Side-chain swaps in a nanobody designed against a Flavobacterium Hpt domain-containing protein

The target was an Hpt domain-containing protein from Flavobacterium: MKEIPNLEYINQLSKANLELKKRLITVLKTEFPNEVKIYETNMASYHYKEAAENVHKLKHKIALLGLEKGYDITRNFEEQLKKDRNESQGEFEKILINIKIFLDKL

The starting nanobody, numbered sequentially along its chain, was: QVQLVEYGGGSVQAGGYLRLSCVASGSIDDLLGMGWYRQAPGKERELVASILVFGPTYYADSVKGRFTISRDNAKNTVYLQMNSLKPEDTAVYYCAALTYRSLEGLYWGQGTQVTVSS

Predicted starting complex, target first:
């Protein structure tokens, strides 16, 4: 089964506070595209150590959006980049596309 | 399982300050955020401040400009600096945490009493 980005954790965190929920969604819609752009720049330049830091920040947003398998894939990809490897790049970048599609519809 | 322990509560005169801390332990690799709630007698528990693991913070209107939340990632500790305290801030303050792997809702500490006298 393919998992889908969702607001389940955001709803748990913000349950009694609609303003917090709106703020969390705004943070994701603002920060995610910028962080992906930086990641892509570092990967294109083969700056894998810097890309690992970008992936680390994206990992937390992936988790907040409820992507449990995506979090594990992202954690593994982060570790690969720290060792100058990139085997999971394709899987990771599919996760980013799915998140972009989800955030665009919000 | 995440365990949360609060420190730093006590009594202070109005206009004073306190600094609360909350140390998280257990299955903490999956933390997404932490925060502070408070509950005065006869009232519902309300969110005071929160901080996501990647940095963004939130404050209730009643504490903006007076309270500051911060996180020390190396120590898995969240702090609440409380300045310009008012008698209305008197409450039990609870640390809370949200983790990625649990759909059980927030984890809670046992609470620490803050009393602000006029």
């Amino acid at each position: 089964m393919k998992e889908i980005p969702n607001l389940e954790y955001i709803n748990q965190l913000s349950k009694a506070n609609l303003e917090l929920k709106k703020r969390l969604i705004t943070v994701l819609k603002t920060e995610f595209p910028n962080e992906v752009k930086i990641y892509e720049t570092n990967m294109a330049s083969y700056h894998y150590k810097e890309a690992a830091e970008n992936v680390h920040k994206l990992k937390h947003k992936i988790a907040l959006l409820g992507l449990e398998k995506g979090y594990d894939i992202t954690r593994n990809f982060e570790e690969q980049l720290k060792k100058d490897r990139n085997e999971s790049q394709g899987e990771f970048e599919k996760i980013l596309i799915n998140i972009k599609i989800f955030l665009d519809k919000l | 399982q995440v365990q949360l322990v609060e420190y730093g509560g006590g009594s202070v005169q109005a206009g004073g300050y306190l600094r609360l801390s909350c140390v998280a332990s257990g299955s903490i690799d999956d933390l997404l955020g932490m925060g502070w709630y408070r509950q005065a007698p006869g009232k519902e528990r309300e969110l005071v401040a929160s901080i996501l693991v990647f940095g963004p913070t939130y404050y209730a209107d009643s504490v903006k400009g007076r309270f500051t939340i911060s996180r020390d990632n190396a120590k898995n500790t969240v702090y609440l600096q409380m300045n310009s305290l008012k008698p209305e801030d008197t409450a039990v303050y609870y640390c809370a945490a949200l983790t990625y792997r649990s759909l059980e809702g927030l984890y809670w500490g046992q609470g620490t009493q803050v009393t602000v006298s006029s």

Every structure and binding outcome below was computed, and nothing was measured.

In round 1, L52K+S102R+G105S was predicted to be harmful. No reliable binding pose emerged. The binder's CDR2 residue Leu52 had rested on target Leu24, while Ser102 and Gly105 in CDR3 only grazed the target. A charged lysine probably suited the leucine surface poorly, although the swaps were not separated.

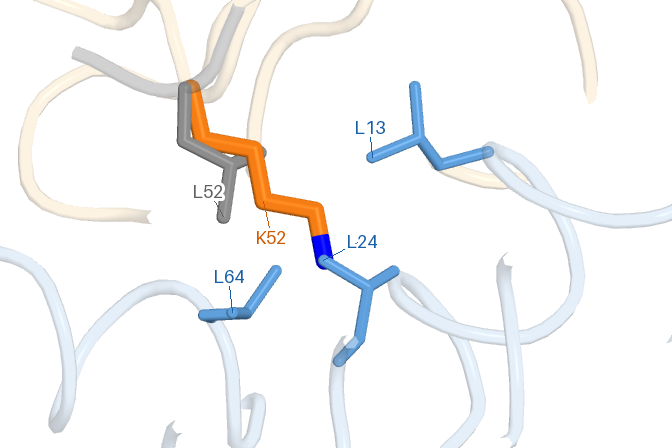
L52K laid onto the earlier pose near target Leu13, Leu24 and Leu64, with the old side chain gray, the new one orange and target residues blue. The close-ups each come from a single predicted structure, whose polar contacts are dashed; the text counts only contacts that most of the models share.

Round 2 tried Y58D+L98F+Y100V on the starting design, and predicted affinity fell. The complex could not be modelled with confidence. Binder Tyr58 had hydrogen-bonded to target Asn17, Leu98 had lain against target Tyr9, Gln12 and Leu13, and Tyr100 had touched target Tyr9, Ala63, Glu68 and Tyr71. Any of these changes could have been responsible.

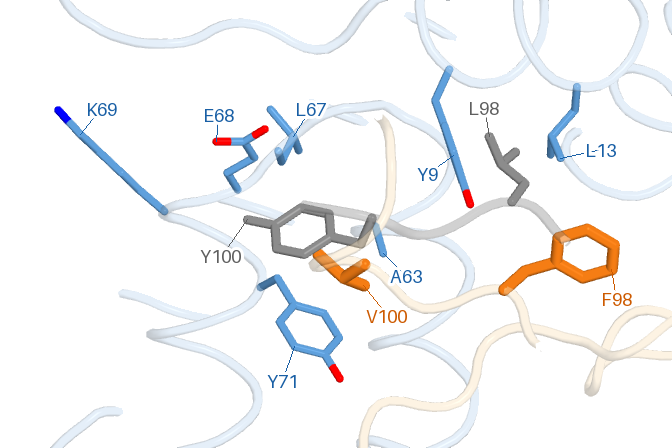
Y100V and L98F with target Tyr9, Leu13, Ala63, Glu68 and Tyr71.

With F54L+L98Q+Y100F in round 3, predicted affinity rose sharply. In CDR2, Phe54 had touched target His60, Lys61 and Leu64; leucine gave up His60 but reached Leu24, Val27 and Leu28, suggesting a better fit to this hydrophobic patch. Binder Gln98 retained only target Leu13. Phe100 kept the tyrosine's packing without its hydrogen bond to the target's Glu68 backbone, and the binder's CDR1 residue Asp30 gained a hydrogen bond to target Tyr71. No swap could be credited alone, and together they became the best design so far.

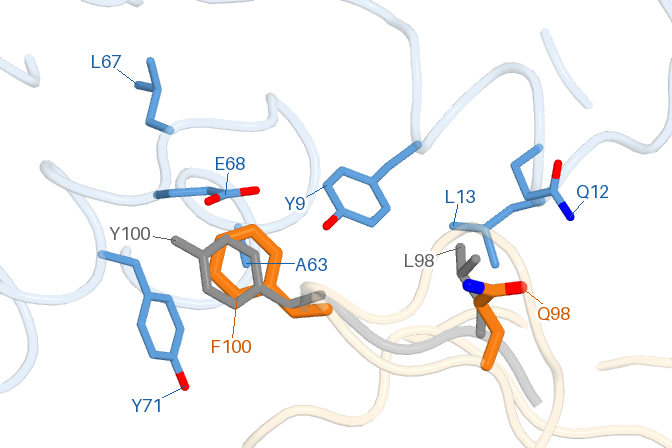
Y100F and L98Q with target Tyr9, Gln12, Leu13, Ala63, Glu68 and Tyr71.

L52D+L54T, in round 4, was predicted to be very harmful. No dependable pose remained. Binder Leu52 had by then covered target Leu13, Leu20 and Leu24, beside the patch held by Leu54. Charged or polar replacements would be expected to shed water at a cost that these nonpolar partners could not repay.

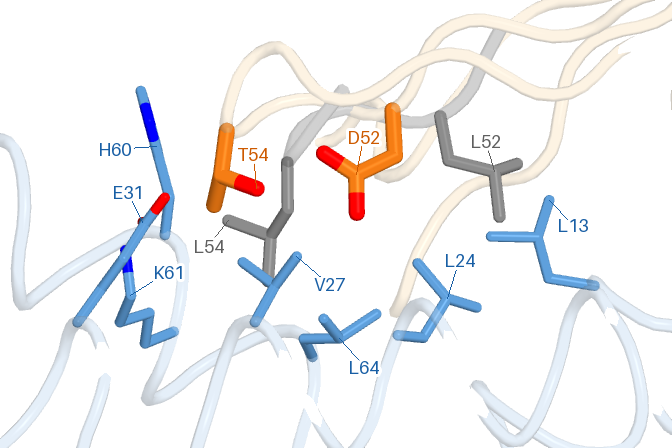
L54T and L52D with target Leu13, Leu24, Val27, Lys61 and Leu64.

Predicted affinity fell steeply with V53F+L54V+L103N in round 5, and the pose became uncertain. Binder Val53 had touched target His60, and Leu103 in CDR3 had lain along target Glu8, Tyr9 and Gln12. Crowding by Phe53, the shorter reach of Val54 and the polarity of Asn103 were all plausible causes.

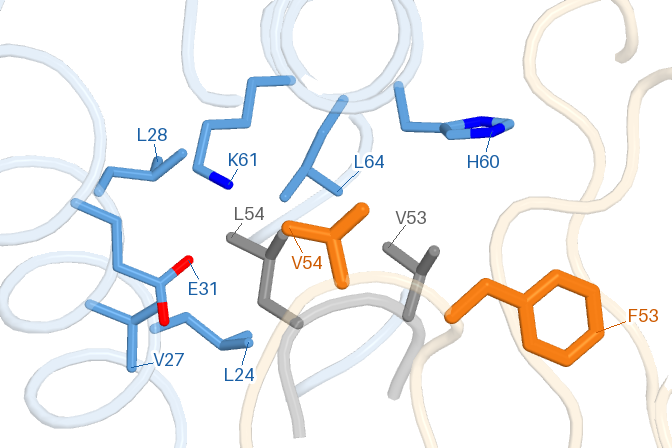
L54V and V53F with target Leu24, Val27, Leu28, His60, Lys61 and Leu64.

Round 6 introduced L54F+F100G, which was predicted to be strongly harmful. The model found no convincing pose. The starting design had docked with Phe54, which cast suspicion on Gly100: it removed the whole side chain that had packed against target Tyr9, Ala63, Glu68 and Tyr71.

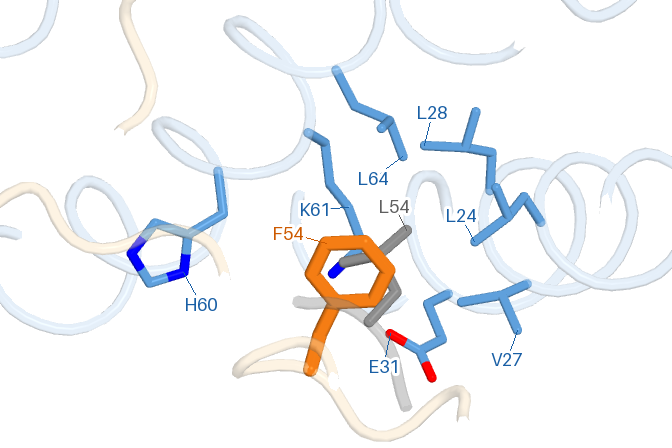
L54F with target Leu24, Val27, Leu28, His60, Lys61 and Leu64.

In round 7, D29E+R101L made predicted affinity fall sharply. Again there was no reliable pose. Asp29 in CDR1 had only brushed the target, whereas Arg101 in CDR3 had formed a salt bridge with target Asp72 and a hydrogen bond to the backbone of target Glu68. Losing these probably outweighed any relief of repulsion from target Arg75.

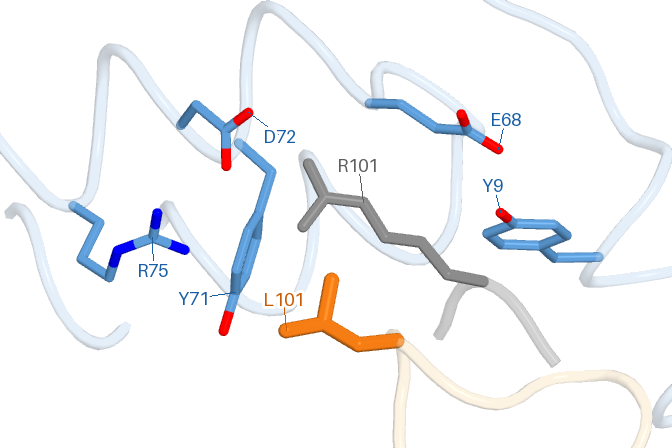
R101L with target Tyr9, Glu68, Tyr71, Asp72 and Arg75.

L103I+E104R, in round 8, was predicted to be very helpful. Binder Ile103 stayed against target Tyr9 and Gln12 and exchanged Glu8 for the hydrophobic Leu13, although a backbone hydrogen bond to Gln12 was lost. Binder Glu104 had lacked a steady partner, while arginine lay against target Gln12. Either swap may have improved the fit to this helix, and both were carried forward.

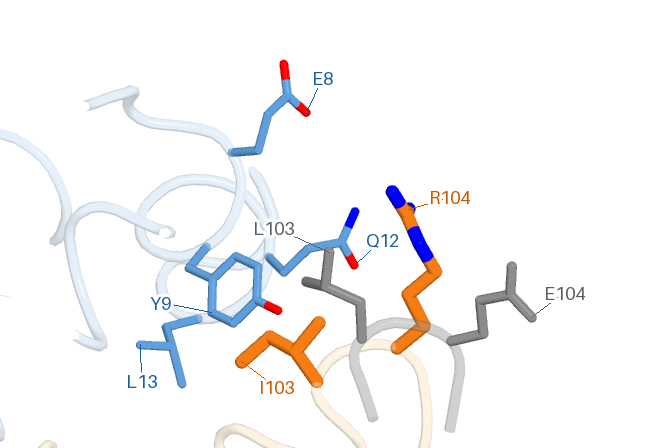
L103I and E104R with target Glu8, Tyr9, Gln12 and Leu13.

Round 9 tested D30A+P56E+F100V, and predicted affinity fell by a wide margin. Binder Glu56 formed a salt bridge with target Arg23, but Ala30 could not hydrogen-bond to target Tyr71, and Val100 no longer packed on target Tyr9 despite a backbone hydrogen bond to it. Binder Leu54 also lost target Leu24 and Val27. The new charge pair apparently did not make up for the lost packing.

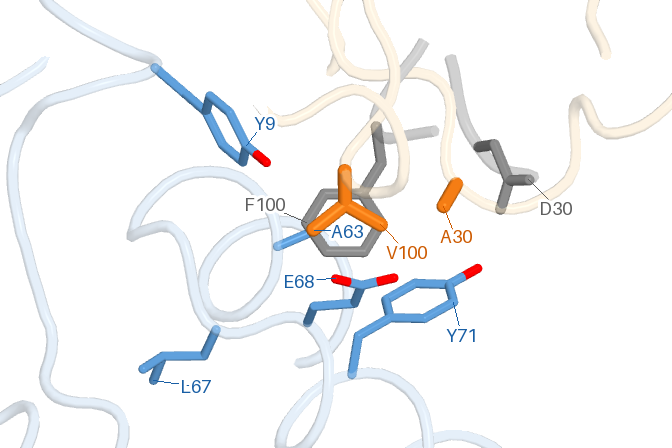
F100V and D30A with target Tyr9, Ala63, Leu67, Glu68 and Tyr71.

Y58D alone, in round 10, was predicted to be helpful. At this stage the CDR2 tyrosine merely rested on target Asn17, a loop residue. Aspartate hydrogen-bonded to it and also touched target Leu20, so a short polar side chain seemed to suit the spot. This variant became the best design so far, and it suggested that the round 2 loss had come from the accompanying swaps.

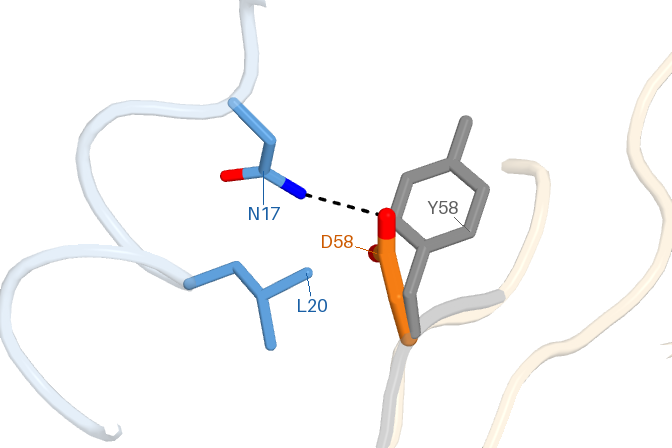
Y58D with target Asn17 and Leu20.

Predicted affinity fell with G33A+V53I+P56V in round 11. In CDR1, Ala33 only grazed target Leu13, as glycine had, and binder Ile53 kept valine's partners, target His60 and Leu64. Binder Val56 extended from target Leu24 to Arg23 and Val27, but Leu52 lost target Leu13. Replacing the rigid proline may have unsettled CDR2.

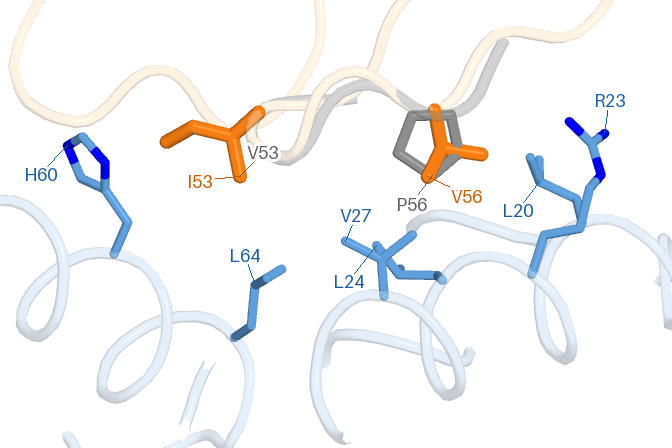
P56V and V53I with target Leu20, Arg23, Leu24, Val27, His60 and Leu64.

In round 12, G33V was predicted to be very harmful. The valine packed on target Leu13, but binder Gln98 lost that same residue and Arg101 left target Tyr71. A branched side chain here probably displaced its neighbours, and a new salt bridge from binder Asp29 to target Arg75 did not compensate.

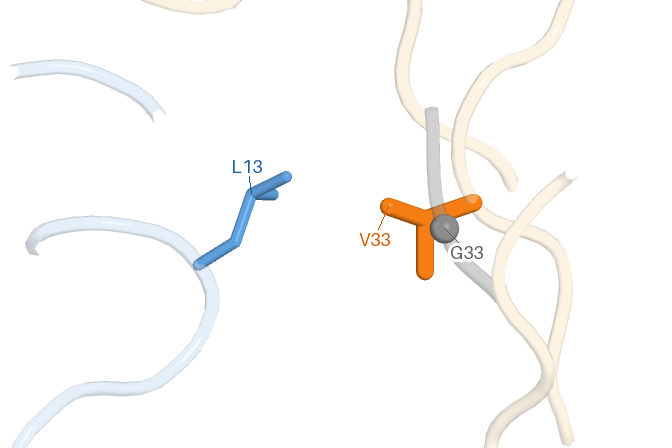
G33V with target Leu13.

Round 13 applied V53I+P56V, and predicted affinity fell sharply. Binder Ile53 kept the same partners and Val56 touched target Leu20, Arg23 and Leu24, while Arg101 lost target Tyr71. The pair was thus unfavorable without Ala33, though the contacts did not explain why the loss exceeded that of round 11.

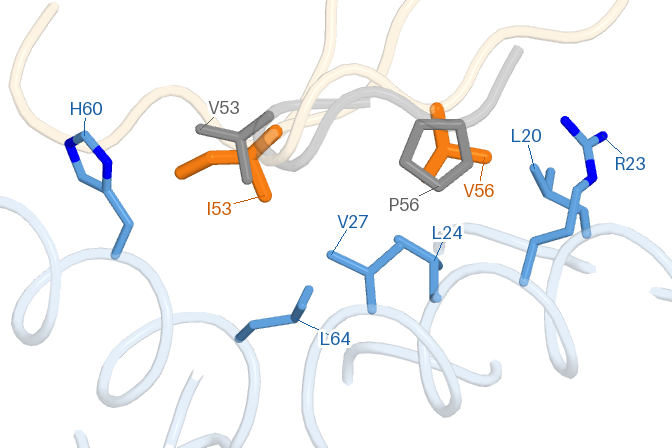
P56V and V53I with target Leu20, Arg23, Leu24, Val27, His60 and Leu64.

V53I+P56V+F100L, in round 14, was predicted to be strongly harmful. Compared with phenylalanine, binder Leu100 lost the packing on target Glu68 and the backbone hydrogen bond to target Tyr9. Binder Asp29 gained a salt bridge with target Lys59 and took over Asp30's hydrogen bond to target Tyr71. Because the CDR2 pair had already caused a large loss, leucine's own effect remained unclear.

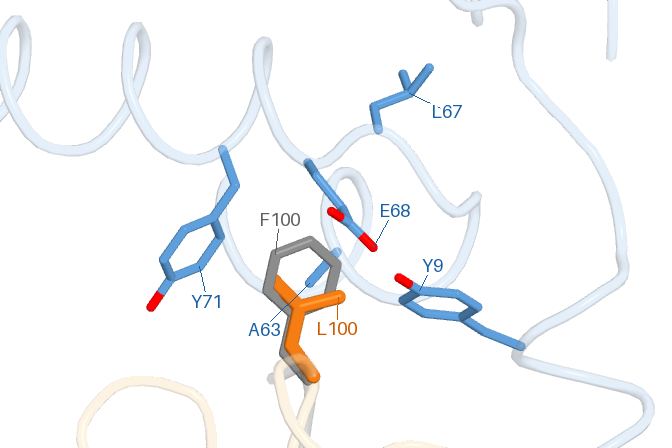
F100L with target Tyr9, Ala63, Leu67, Glu68 and Tyr71.

With D29I+V53A in round 15, predicted affinity dropped steeply. Binder Asp29 had made a backbone hydrogen bond to target Tyr71, which isoleucine only brushed. Ala53 seemed too short to reach target His60 and Leu64, and binder Ile103 lost target Leu13.

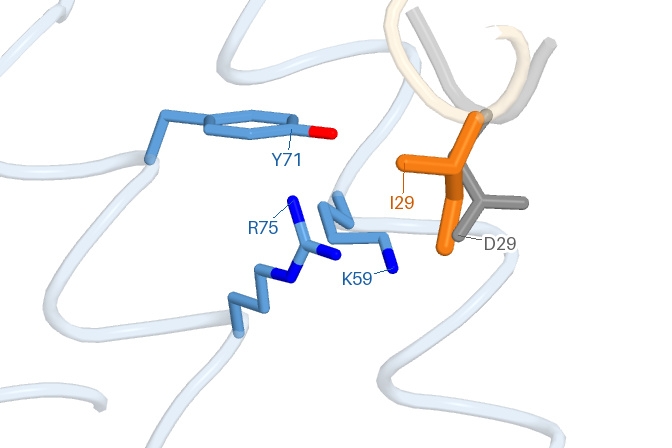
D29I with target Lys59, Tyr71 and Arg75.

Round 16 combined G33F+L54G+I103L, which was predicted to be very harmful. No trustworthy pose was obtained. Gly54 removed the binder's side chain from the patch around target Leu24, Val27 and Leu28, Phe33 probably crowded target Leu13, and Leu103 undid part of round 8.

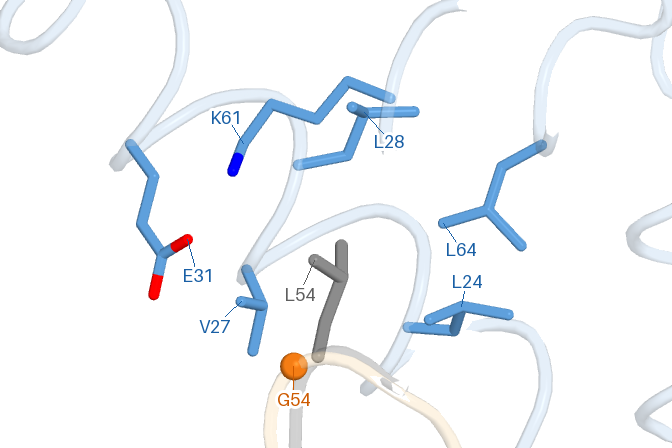
L54G laid onto the earlier pose near target Leu24, Val27, Leu28, Lys61 and Leu64.

In round 17, L52I+R101I+I103L made predicted affinity fall heavily. Binder Ile52 kept target Leu13, Leu20 and Leu24, although Leu54 lost Leu24. Binder Ile101 had no steady contact, forfeiting the salt bridge with target Asp72, and Leu103 retained only target Tyr9. The CDR3 losses offered the likelier explanation.

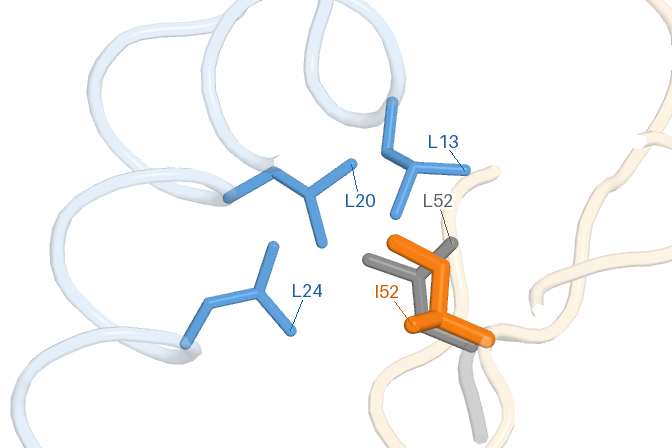
L52I with target Leu13, Leu20 and Leu24.

D30F+L52F, in round 18, was predicted to be strongly harmful. Binder Phe30 traded the hydrogen bond to target Tyr71 for packing on His60, Ala63 and Tyr71. Phe52 kept leucine's partners, but neighbouring Val53 lost target Leu64 and Leu54 lost target Leu24, as if the larger ring had pushed CDR2 out of place.

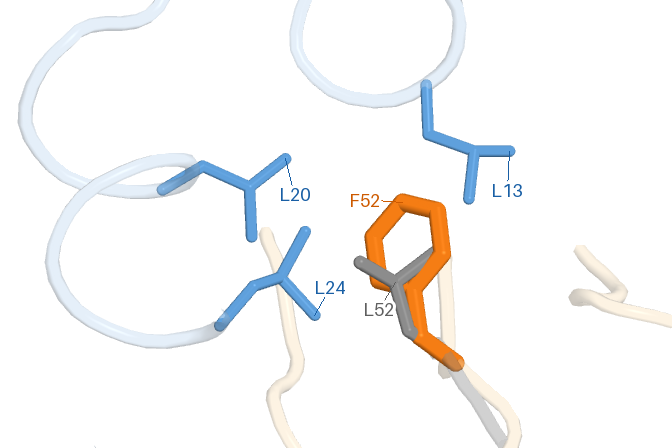
L52F with target Leu13, Leu20 and Leu24.

Round 19 tested D30L, which was predicted to be harmless. Binder Leu30 gave up the hydrogen bond to target Tyr71 and rested on His60, while Asp29 hydrogen-bonded to Tyr71 and paired with target Arg75. The neighbouring aspartate apparently compensated. With no clear gain, the swap was not kept.

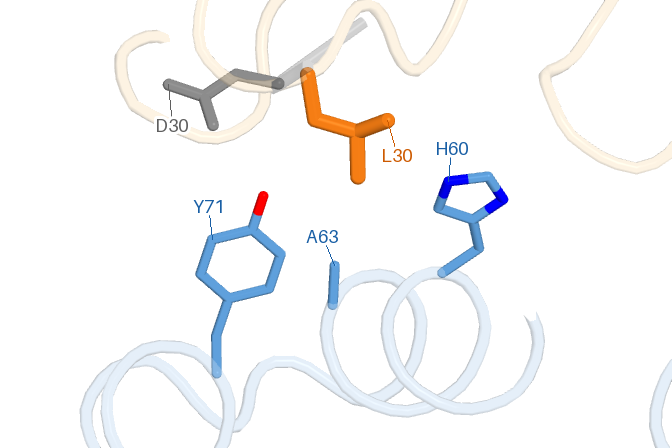
D30L with target His60, Ala63 and Tyr71.

The best design overall came from round 10 and carried F54L+Y58D+L98Q+Y100F+L103I+E104R. Its interface was modelled with confidence, and its predicted affinity was far above that of the starting design.

Its sequence was: QVQLVEYGGGSVQAGGYLRLSCVASGSIDDLLGMGWYRQAPGKERELVASILVLGPTDYADSVKGRFTISRDNAKNTVYLQMNSLKPEDTAVYYCAAQTFRSIRGLYWGQGTQVTVSS

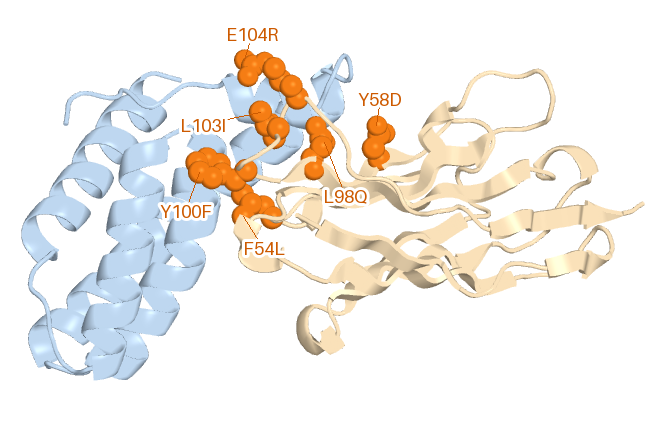
The final complex, with the target pale blue, the binder pale orange and side chains that differ from the start as orange spheres.

Overall, the predictions favored leucines at binder positions 52 and 54, covering the hydrophobic surface of target Leu13, Leu20, Leu24, Val27, Leu28 and Leu64, with Val53 and Pro56 retained alongside and Asp58 hydrogen-bonding to target Asn17. In CDR3, they favored an aromatic ring at 100 between target Tyr9 and Tyr71, Arg101 paired with target Asp72, and Ile103 with Arg104 along the helix bearing target Gln12. Gln98 belonged to a favorable combination but was never tested alone. In CDR1, they favored a small residue at 33 and an aspartate able to reach target Tyr71, while position 30 tolerated leucine.

The predictions disfavored designs with polar, smaller or bulkier residues at 52 and 54, a smaller side chain at 100, a hydrophobic residue at 101 or added bulk at 33, though most of that evidence came from combined swaps. An added contact or salt bridge did not raise predicted affinity when the central packing was disturbed.